Our target is a DUF202 domain-containing protein from Luteitalea sp., and the sequence may be just one domain of it. The site spans its N-terminus, the arginine-rich helix that follows, and a later helical stretch.

Here is the target: MNRTLLLFWLRRFAIIFVSAGLGLGLVERAQQGSAASYASVVAWSALAAGVAASLATYWAYKRSCALPPRSSDGKS

And here is the starting antibody Fv: VH: QVQLKQSGPGLVQPGGSLSITCTVSGFSLTDSAVHWVRQSPGKGLEWLGVIDLEGFADYNTPFTSRLSINKDNSKSQVFFKMNSLQSNDTAIYYCARQKNIADSYFDYWGQGTLVTVSA VL: DIQMTQSPVILSVSPGERVSFSCRASQSISNNLHWYQQRTNGSPRLLIKYANQLVSGIPSRFSGSGSGTDFTLSINSVESEDIADYYCQQSNLGAITFGAGTKLELK

The predicted pose of the binder on its target:
């Protein structure tokens, strides 16, 4: 895996992990009160972030590969 | 057709700043990364940095304090700025395309911009 | 950083001869090695990606081989238009680095 791909994935993962963790953590606190357990919140947030970052990375890669330049073959 | 066109040659006084604009066509800056590479007699080809499809820049360690790469996706322009130039910064500066996020090779290059740092 | 060592510095051959360019990495880079041609007053031109994959539009007389640390670019029958400098480039997790180049000239 090259540096550009890794950095792109890590940025997406970090953003989604923090966002999902805050959202799911608030839901857990609201549902369980003082009995809230955040281990499951962390696990699901990591899974969601990993899946979403991987899909975003794959789509970015496929989009770049799927868009050939018009007139790139030198015809006119 | 994929093309990268660079602004013309530069003469810079020691301690001065260098600005080069790379105007791209035939592809979108939202899909590809653009790298900067310079070529000098003393050090050959030297990677300087990259700006990725999201606008995040990453720089080679010796240049982190004095190099800035930015872009304007709507104008298809990448901006290279380097400060505190000295005589050993005299080189030909290239912008080059990395087509996609995964494949770090340069399939298209600009024509090069000769930068001379005069005494 | 990964150092890329190219040898020899200059290759002198006659037209039609087979020629090989050597590139060695200071540590394993798997197949993350790419070859470029640069003619006088020109920009680099990508020839081979991932050690052995010929880029579209590049003549079939060019080929690449190797993995890990030792890589070879070959031209099986040199033509006059092949007079240029040839560079290898690695793409690992660190900074991108290039070899110092090998100049191809005709006898």
């Amino acid at each position: 895996m090259n540096r550009t791909l890794l950095l792109f994935w890590l940025r997406r993962f970090a953003i989604i992990f923090v966002s999902a963790g805050l959202g799911l953590g608030l839901v857990e606190r609201a549902q369980q009160g003082s009995a809230a357990s955040y281990a499951s919140v962390v696990a699901w947030s990591a899974l969601a972030a990993g899946v979403a970052a991987s899909l975003a990375t794959y789509w970015a890669y496929k989009r770049s590969c799927a868009l050939p330049p018009r007139s790139s073959d030198g015809k006119s | 057709q994929v093309q990268l066109k660079q602004s013309g040659p530069g003469l810079v006084q020691p301690g001065g700043s260098l600005s080069i604009t790379c105007t791209v066509s035939g592809f979108s800056l939202t899909d590809s990364a653009v790298h900067w590479v310079r070529q000098s007699p003393g050090k050959g080809l030297e990677w300087l940095g990259v700006i990725d499809l999201e606008g995040f820049a990453d720089y080679n360690t010796p240049f982190t304090s004095r190099l800035s790469i930015n872009k304007d996706n709507s104008k298809s322009q990448v901006f290279f700025k380097m400060n505190s130039l000295q005589s050993n910064d005299t080189a030909i500066y290239y912008c080059a395309r990395q087509k996609n996020i995964a494949d770090s090779y340069f399939d298209y290059w600009g024509q090069g911009t000769l930068v001379t740092v005069s005494a | 950083d990964i150092q890329m060592t190219q040898s020899p510095v200059i290759l002198s051959v006659s037209p039609g001869e087979r020629v090989s360019f050597s590139c060695r990495a200071s540590q394993s880079i798997s197949n993350n090695l790419h070859w470029y041609q640069q003619r006088t007053n020109g920009s680099p031109r990508l020839l081979i990606k991932y050690a052995n994959q010929l880029v579209s539009g590049i003549p079939s007389r060019f080929s690449g081989s190797g993995s890990g640390t030792d890589f070879t670019l070959s031209i099986n029958s040199v033509e006059s238009e092949d007079i240029a400098d040839y560079y290898c480039q690695q793409s690992n997790l660190g900074a991108i680095t290039f070899g110092a180049g090998t100049k191809l000239e005709l006898k």

We have no binding measurements; every structure and outcome you will meet comes from computational prediction. Numbering runs sequentially along each chain. Antibody residues carry VH or VL, and unlabelled residues are the target's. Each mutant is compared with the parent sequence, meaning the best design so far.

We begin with VH E54I, F56D and Q98H. VH Glu54 lies against Phe8 and forms salt bridges with Arg11 and Arg12, VH Phe56 rests on Arg11, and VH Gln98 touches Thr4. Introduce these swaps and what you get is a predicted decline in binding. No reliable pose emerges. Isoleucine cannot pair with arginines, which may matter, though the three swaps cannot be separated.

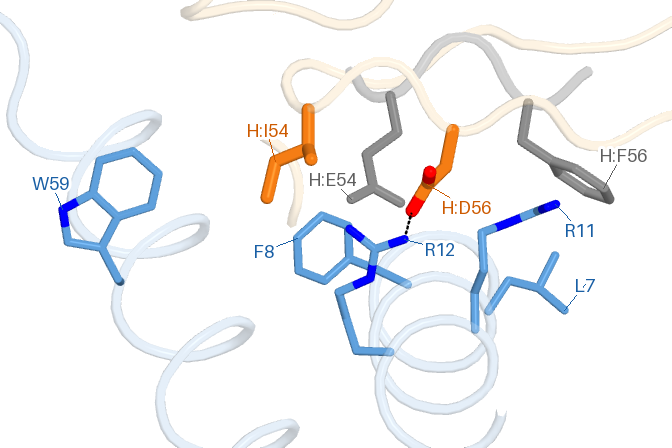
VH E54I and F56D near Phe8, Arg11 and Arg12, with old side chains gray, new ones orange and target residues blue. These views use one predicted model apiece and draw its polar contacts as dashes; the text follows the consensus of the predictions, so the two can differ.

Next come VH D31L and VL L93R. VH Asp31, in CDR-H1, makes a salt bridge with Arg63 and a backbone hydrogen bond to Ser64. VL Leu93, in CDR-L3, touches Asn2 and Leu6, and its backbone bonds to Arg3. Predicted binding remains comparable. VH Leu31 leans on Arg63 and keeps the Ser64 bond, while VL Arg93 finds no lasting partner. VH Thr30 lets go of Arg63, and VH Gln98 of Thr4. That salt bridge seems dispensable, but the parent sequence stays.

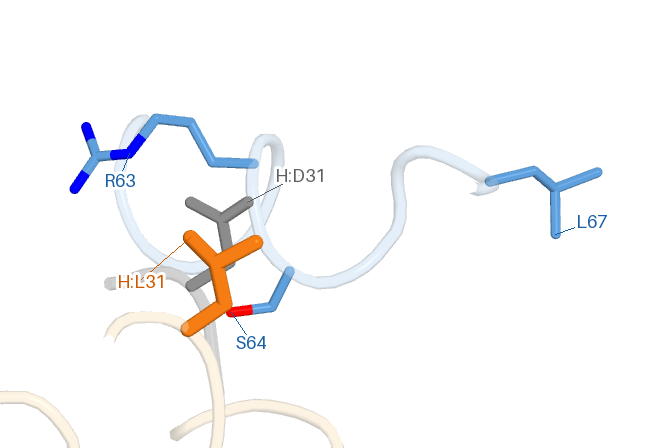
VH D31L beside Arg63, Ser64 and Leu67.

Now take VH F56R and K99F. VH Phe56 covers Arg11, and VH Lys99 only grazes Ser64 and Cys65. When these are applied, modelled contact with the target weakens. The complex cannot be placed with confidence. An arginine facing Arg11 could be repelled, although the new phenylalanine may contribute too.

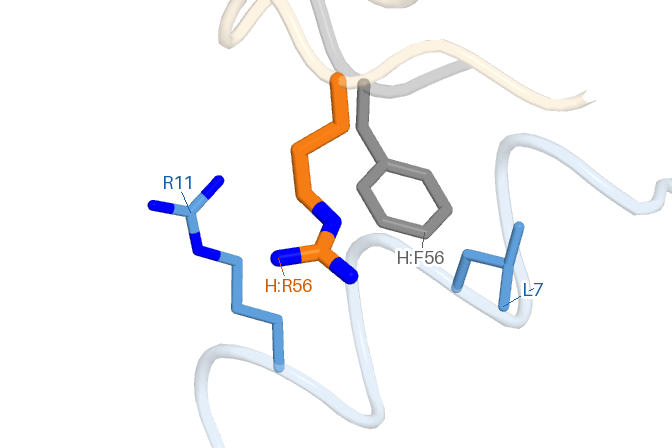
VH F56R with Leu7 and Arg11.

Consider VH D31H, E54M and I101R. The two acids pair with Arg63 and with Arg11 and Arg12, respectively. VH Ile101, in CDR-H3, nestles among Thr4, Leu5, Phe8 and Tyr61. Compared with the parent sequence, this mutant is predicted to have lower affinity. Its pose is uncertain. Plausibly, a charge sits poorly in that largely nonpolar patch, and losing two acids compounds the problem.

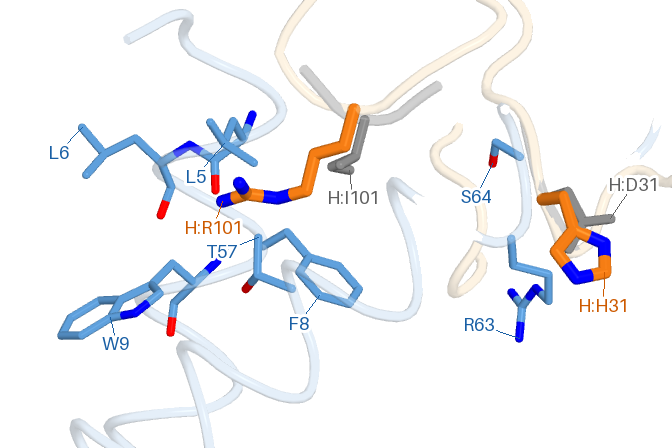
VH I101R and D31H, overlaid on the parent's pose, with Leu5, Phe8, Thr57, Arg63 and Ser64.

On the light chain, we try VL L93H and G94K. VL Leu93 contacts Asn2, Arg3 and Leu6, while VL Gly94 just brushes Arg3. According to the prediction, the binder becomes worse at holding the target. There is no dependable pose, but a lysine so close to Arg3 is a reasonable suspect.

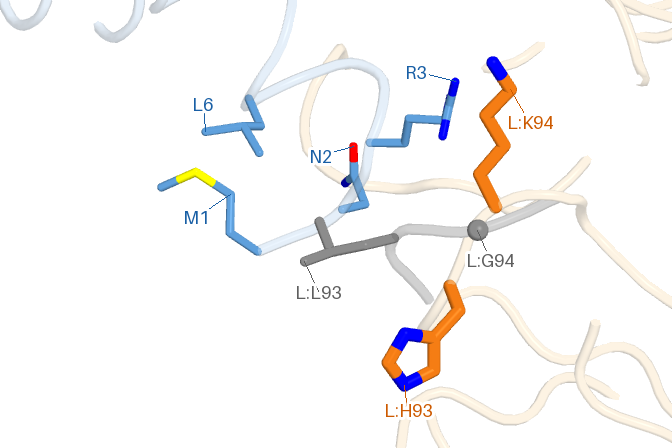
VL L93H and G94K, overlaid on the parent's pose, with Met1, Asn2, Arg3 and Leu6.

What about VH D52N with VL L93V? VH Asp52, in CDR-H2, forms a salt bridge with Arg11, and VL Leu93 sits against Asn2 and Leu6. So, mutant versus parent: the mutant is expected to bind more weakly. No convincing complex forms. Asparagine keeps aspartate's shape without its charge, so the lost pairing with Arg11 may be responsible.

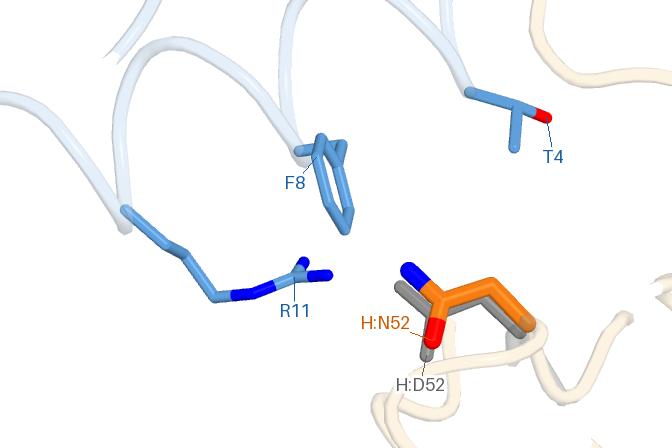
VH D52N, overlaid on the parent's pose, with Thr4, Phe8 and Arg11.

In CDR-H3, take VH N100L and I101Y. VH Asn100 lies on Tyr61, and VH Ile101 fits between that ring, Thr4, Leu5 and Phe8. Introduce the pair and you get a decline in computed binding. The pose is unresolved. Tyrosine may be too bulky for the isoleucine's niche, though its neighbour changes as well.

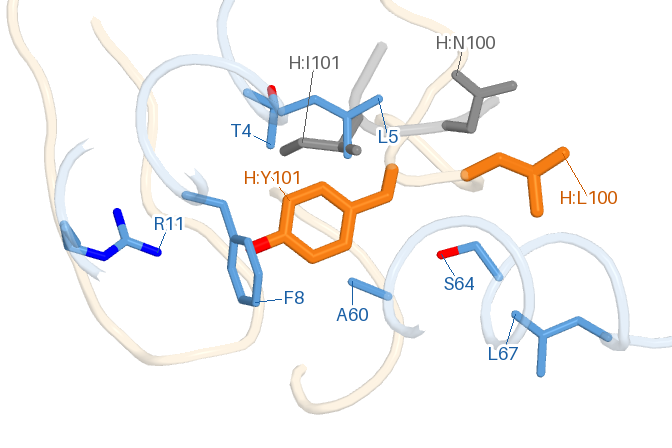
VH I101Y and N100L with Thr4, Leu5, Phe8, Ala60 and Ser64.

Next we combine VH S32K, E54L and N100F. VH Ser32 has no regular partner, VH Glu54 holds Arg11 and Arg12, and VH Asn100 touches Tyr61. Predicted binding deteriorates, and we have no trustworthy geometry to inspect. Removing an acid while adding a base probably suits this positively charged site badly.

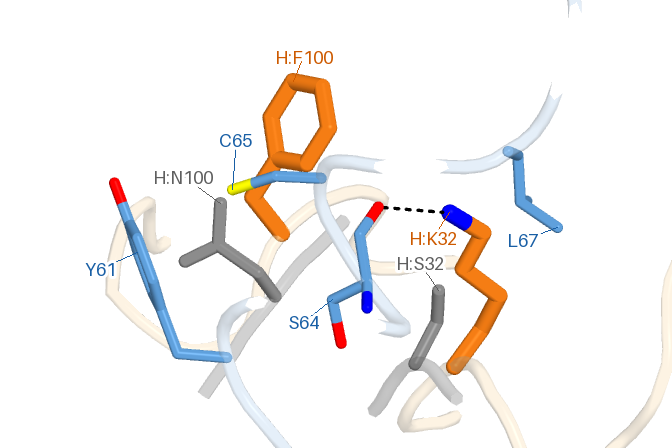
VH N100F and S32K near Tyr61, Ser64, Cys65 and Leu67.

Now VH A102N and VL G94R. VH Ala102 touches Tyr61 and bonds to Asn2 through its backbone, and VL Gly94 sits at the edge of Arg3. With these applied, contact with the target should weaken. The model settles on no clear arrangement. Again a positive charge arrives beside Arg3, though the asparagine could share the blame.

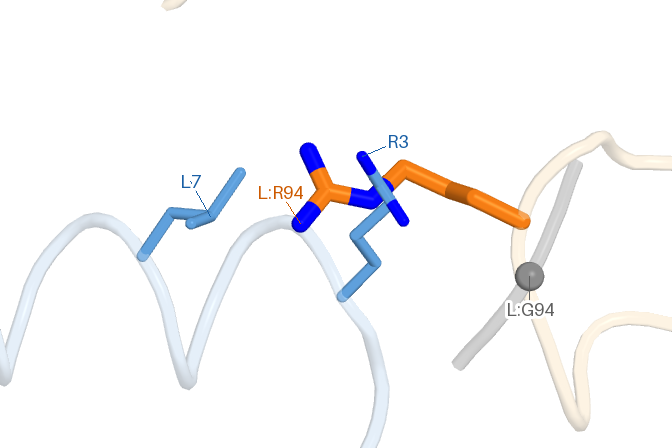
VL G94R, overlaid on the parent's pose, with Arg3 and Leu7.

Take VH D31Y with VL L93V. The aspartate engages Arg63 and Ser64, and the leucine engages Asn2, Arg3 and Leu6. Compared with the parent sequence, the pair is predicted to preserve affinity. VH Tyr31 spreads over Arg63, Ser64 and Leu67, while VL Val93 makes no stable contact. VH Trp47 picks up Arg3, and VH Thr30 loses its bond to Arg63. The new packing may offset the losses, and we keep the parent. Notice that the valine is tolerated here, which points toward VH D52N in the earlier pairing.

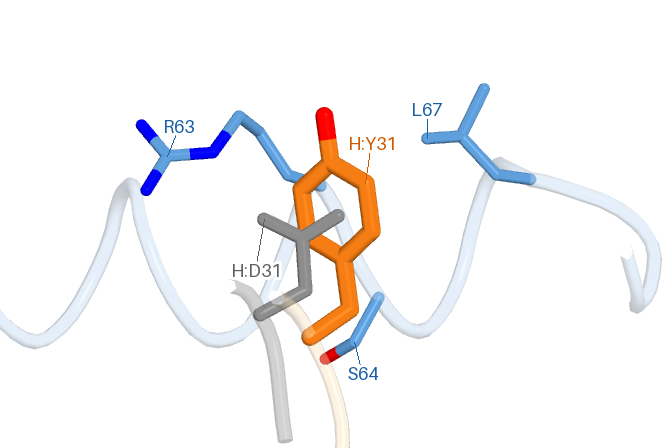
VH D31Y with Arg63, Ser64 and Leu67.

Now pair VL L93V with VH D58V. VH Asp58 touches Leu7 and forms a salt bridge with Arg3, the residue that the backbone of VL Leu93 also holds. According to the prediction, this binder is worse at holding the target. It has no secure pose. Since VL L93V can be tolerated, losing the acid opposite Arg3 is the likelier cause.

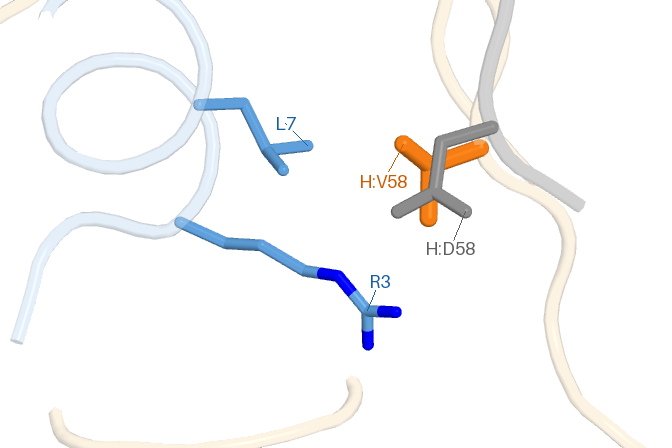
VH D58V with Arg3 and Leu7.

Here are VH D31G, VH N100K and VL L93M. The old residues contact Arg63 and Ser64, Tyr61, and the N-terminal segment, respectively. So, mutant versus parent: the mutant binds more weakly in the model. Its placement is doubtful, and the contacts offer no clear explanation.

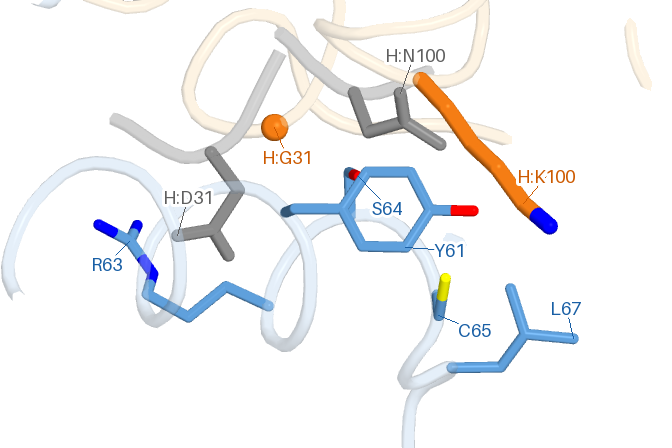
VH N100K and D31G near Tyr61, Arg63, Ser64 and Cys65.

We move to VH A102Y and VL N92T. VH Ala102 meets Asn2 and Tyr61, and VL Asn92 scarcely reaches Arg3. Introduce these and what you get is a predicted improvement in binding. VH Tyr102 keeps the Asn2 bond and lies against Leu5, Thr57 and Tyr61, while VL Thr92 bonds backbone to backbone with Arg3. VH Ile101 gains a hydrogen bond to Asn2 as VH Ser104 loses one, and VH Gln98 leaves Thr4. The ring probably fills space between the two helices that alanine leaves empty, although either swap could help. This becomes the parent sequence.

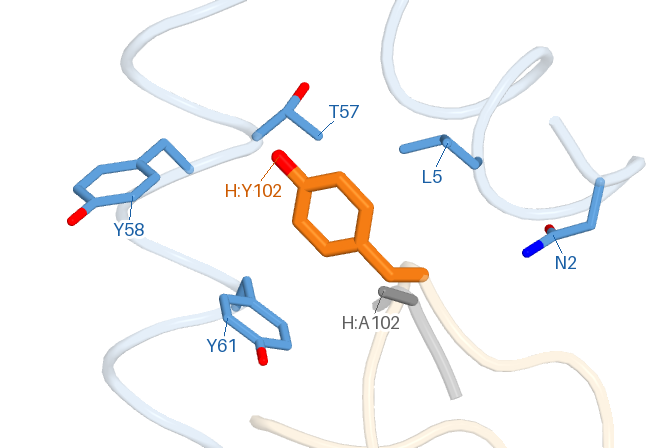
VH A102Y among Asn2, Leu5, Thr57, Tyr58 and Tyr61.

On that background, try VH S28M and D31L. VH Ser28 has no consistent contact, and VH Asp31 touches Ser64 and pairs with Arg63. Computed binding improves. VH Leu31 rests on Arg63 and bonds to Ser64 through its backbone, VH Met28 stays unengaged, and VH Thr30 loses its Arg63 bond. Leucine can lie along arginine's hydrocarbon stem, but it was part of a neutral mutant earlier, and these contacts do not really explain the gain. Both swaps are carried forward.

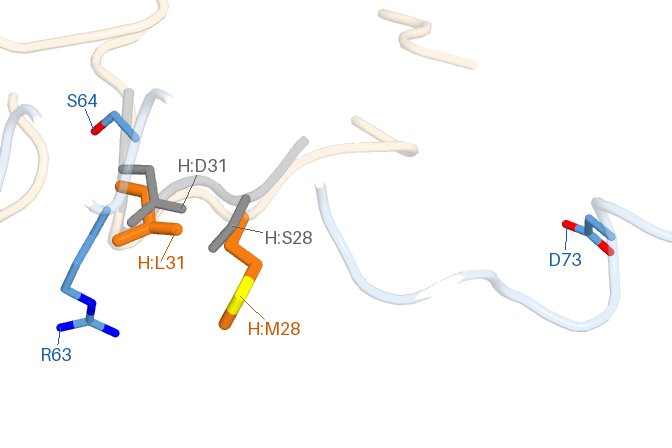
VH D31L and S28M with Arg63, Ser64 and Asp73.

Next are VH S32H and VL L93I. VH Ser32 still lacks a partner, while VL Leu93 now touches Met1, Asn2 and Leu6 and bonds to Arg3. When these are applied, contact with the target should strengthen. VH His32 skims Ser64, and VL Ile93 keeps all those partners except Asn2. VH Leu31 trades its Ser64 hydrogen bond for packing, and VH Tyr102 gains a hydrogen bond to the backbone of Tyr58. The benefit may come from a subtle reseating of the loops. We adopt both swaps.

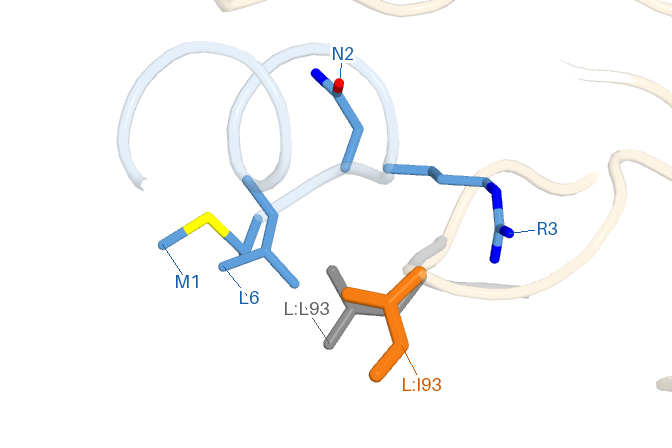
VL L93I with Met1, Asn2, Arg3 and Leu6.

Consider VH N100K, VH Y102D and VL T92L. VH Asn100 touches Tyr61, VH Tyr102 spans Asn2, Leu5, Thr57, Tyr58 and Tyr61, and VL Thr92 bonds to Arg3. Compared with the parent sequence, this set is predicted to reduce affinity sharply. No credible pose remains. Putting a small charged group where the ring meets so much nonpolar surface is probably costly, though it is only one of three changes.

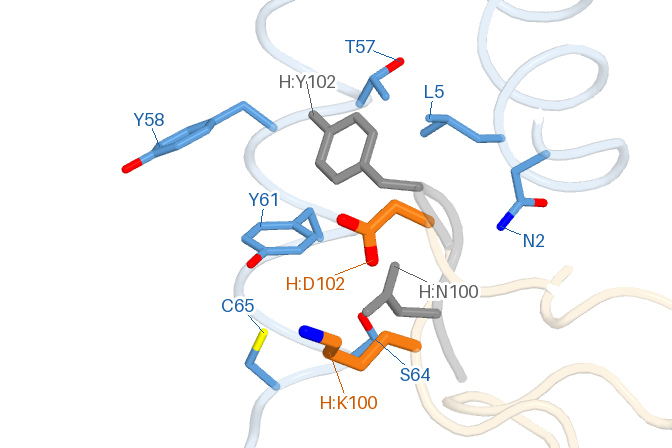
VH Y102D and N100K with Leu5, Thr57, Tyr58, Tyr61 and Ser64.

Now VH F56L and I101G. VH Phe56 lies on Arg11, and VH Ile101 bonds to Asn2 and contacts Thr4, Leu5, Phe8, Thr57 and Tyr61. According to the prediction, the binder is far worse at holding the target. The model cannot seat it reliably. Glycine would leave a hole and loosen the loop, and leucine offers Arg11 no aromatic face; either could hurt.

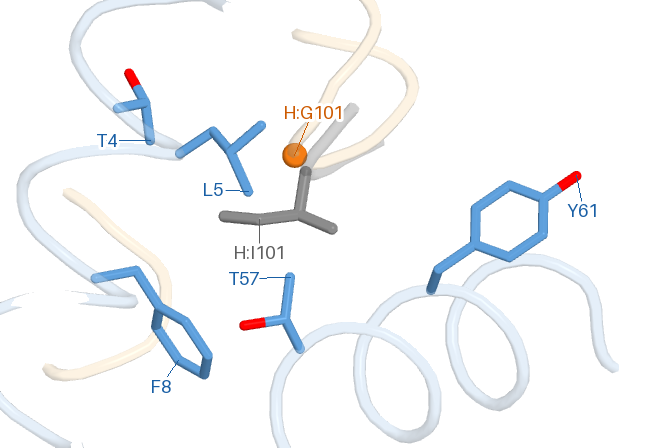
VH I101G, overlaid on the parent's pose, with Thr4, Leu5, Phe8, Thr57 and Tyr61.

Take VH E54D, VH S104D and VL G94Y. VH Glu54 touches Phe8 and pairs with Arg11 and Arg12, VH Ser104 touches Asn2, and VL Gly94 hardly meets Arg3. So, mutant versus parent: the mutant is predicted to bind tighter. VH Asp54 keeps those contacts and also presses against Arg11, and VH Asp104 stays on Asn2. VL Tyr94 covers Met1, Asn2 and Arg3, with a backbone bond to Arg3. VL Thr92 shifts its bond from Arg3 to Met1, and VL Ile93 releases both residues. VH His32 settles on Ser64, and VH Val50 on Thr4. Broader coverage of the N-terminus with the salt bridges intact is a plausible reason, though no swap is isolated. All three are kept.

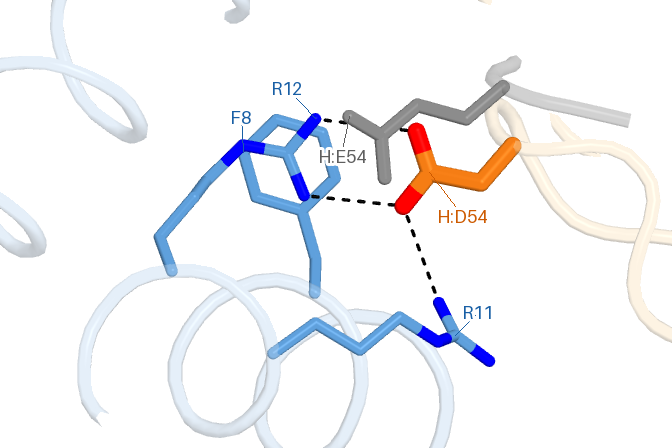
VH E54D with Phe8, Arg11 and Arg12.

That mutant is our best design, with a confidently modelled interface and predicted binding far better than the start. It carries VH S28M, D31L, S32H, E54D, A102Y and S104D, and VL N92T, L93I and G94Y.

Its sequence is: VH: QVQLKQSGPGLVQPGGSLSITCTVSGFMLTLHAVHWVRQSPGKGLEWLGVIDLDGFADYNTPFTSRLSINKDNSKSQVFFKMNSLQSNDTAIYYCARQKNIYDDYFDYWGQGTLVTVSA VL: DIQMTQSPVILSVSPGERVSFSCRASQSISNNLHWYQQRTNGSPRLLIKYANQLVSGIPSRFSGSGSGTDFTLSINSVESEDIADYYCQQSTIYAITFGAGTKLELK

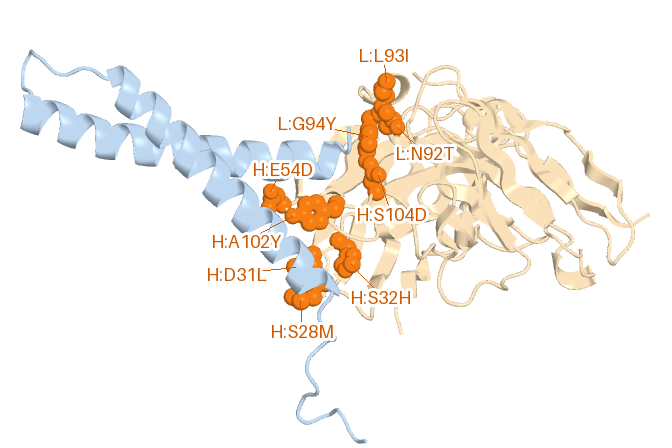
The whole final complex, with the target pale blue, the binder pale orange and side chains that differ from the start as orange spheres.

So what does this target want? Remembering that swaps always came in groups, the predictions favor acids at VH 52, 54 and 58 to meet Arg11, Arg12 and Arg3, with phenylalanine at VH 56 against Arg11. In CDR-H3, they favor isoleucine at VH 101 and tyrosine at VH 102, filling the surface formed by Leu5, Phe8, Thr57, Tyr58 and Tyr61, with asparagine retained at VH 100. At the N-terminus, they favor backbone hydrogen bonds from CDR-L3 and a tyrosine at VL 94. VH 31 and VL 93 are more forgiving, and Arg63 can be met by packing instead of charge.

They argue against neutralizing the CDR-H2 acids, placing positive charges beside Arg3 at VL 94 or Arg11 at VH 56, putting charge at VH 101 or 102, and making VH 101 much larger or smaller.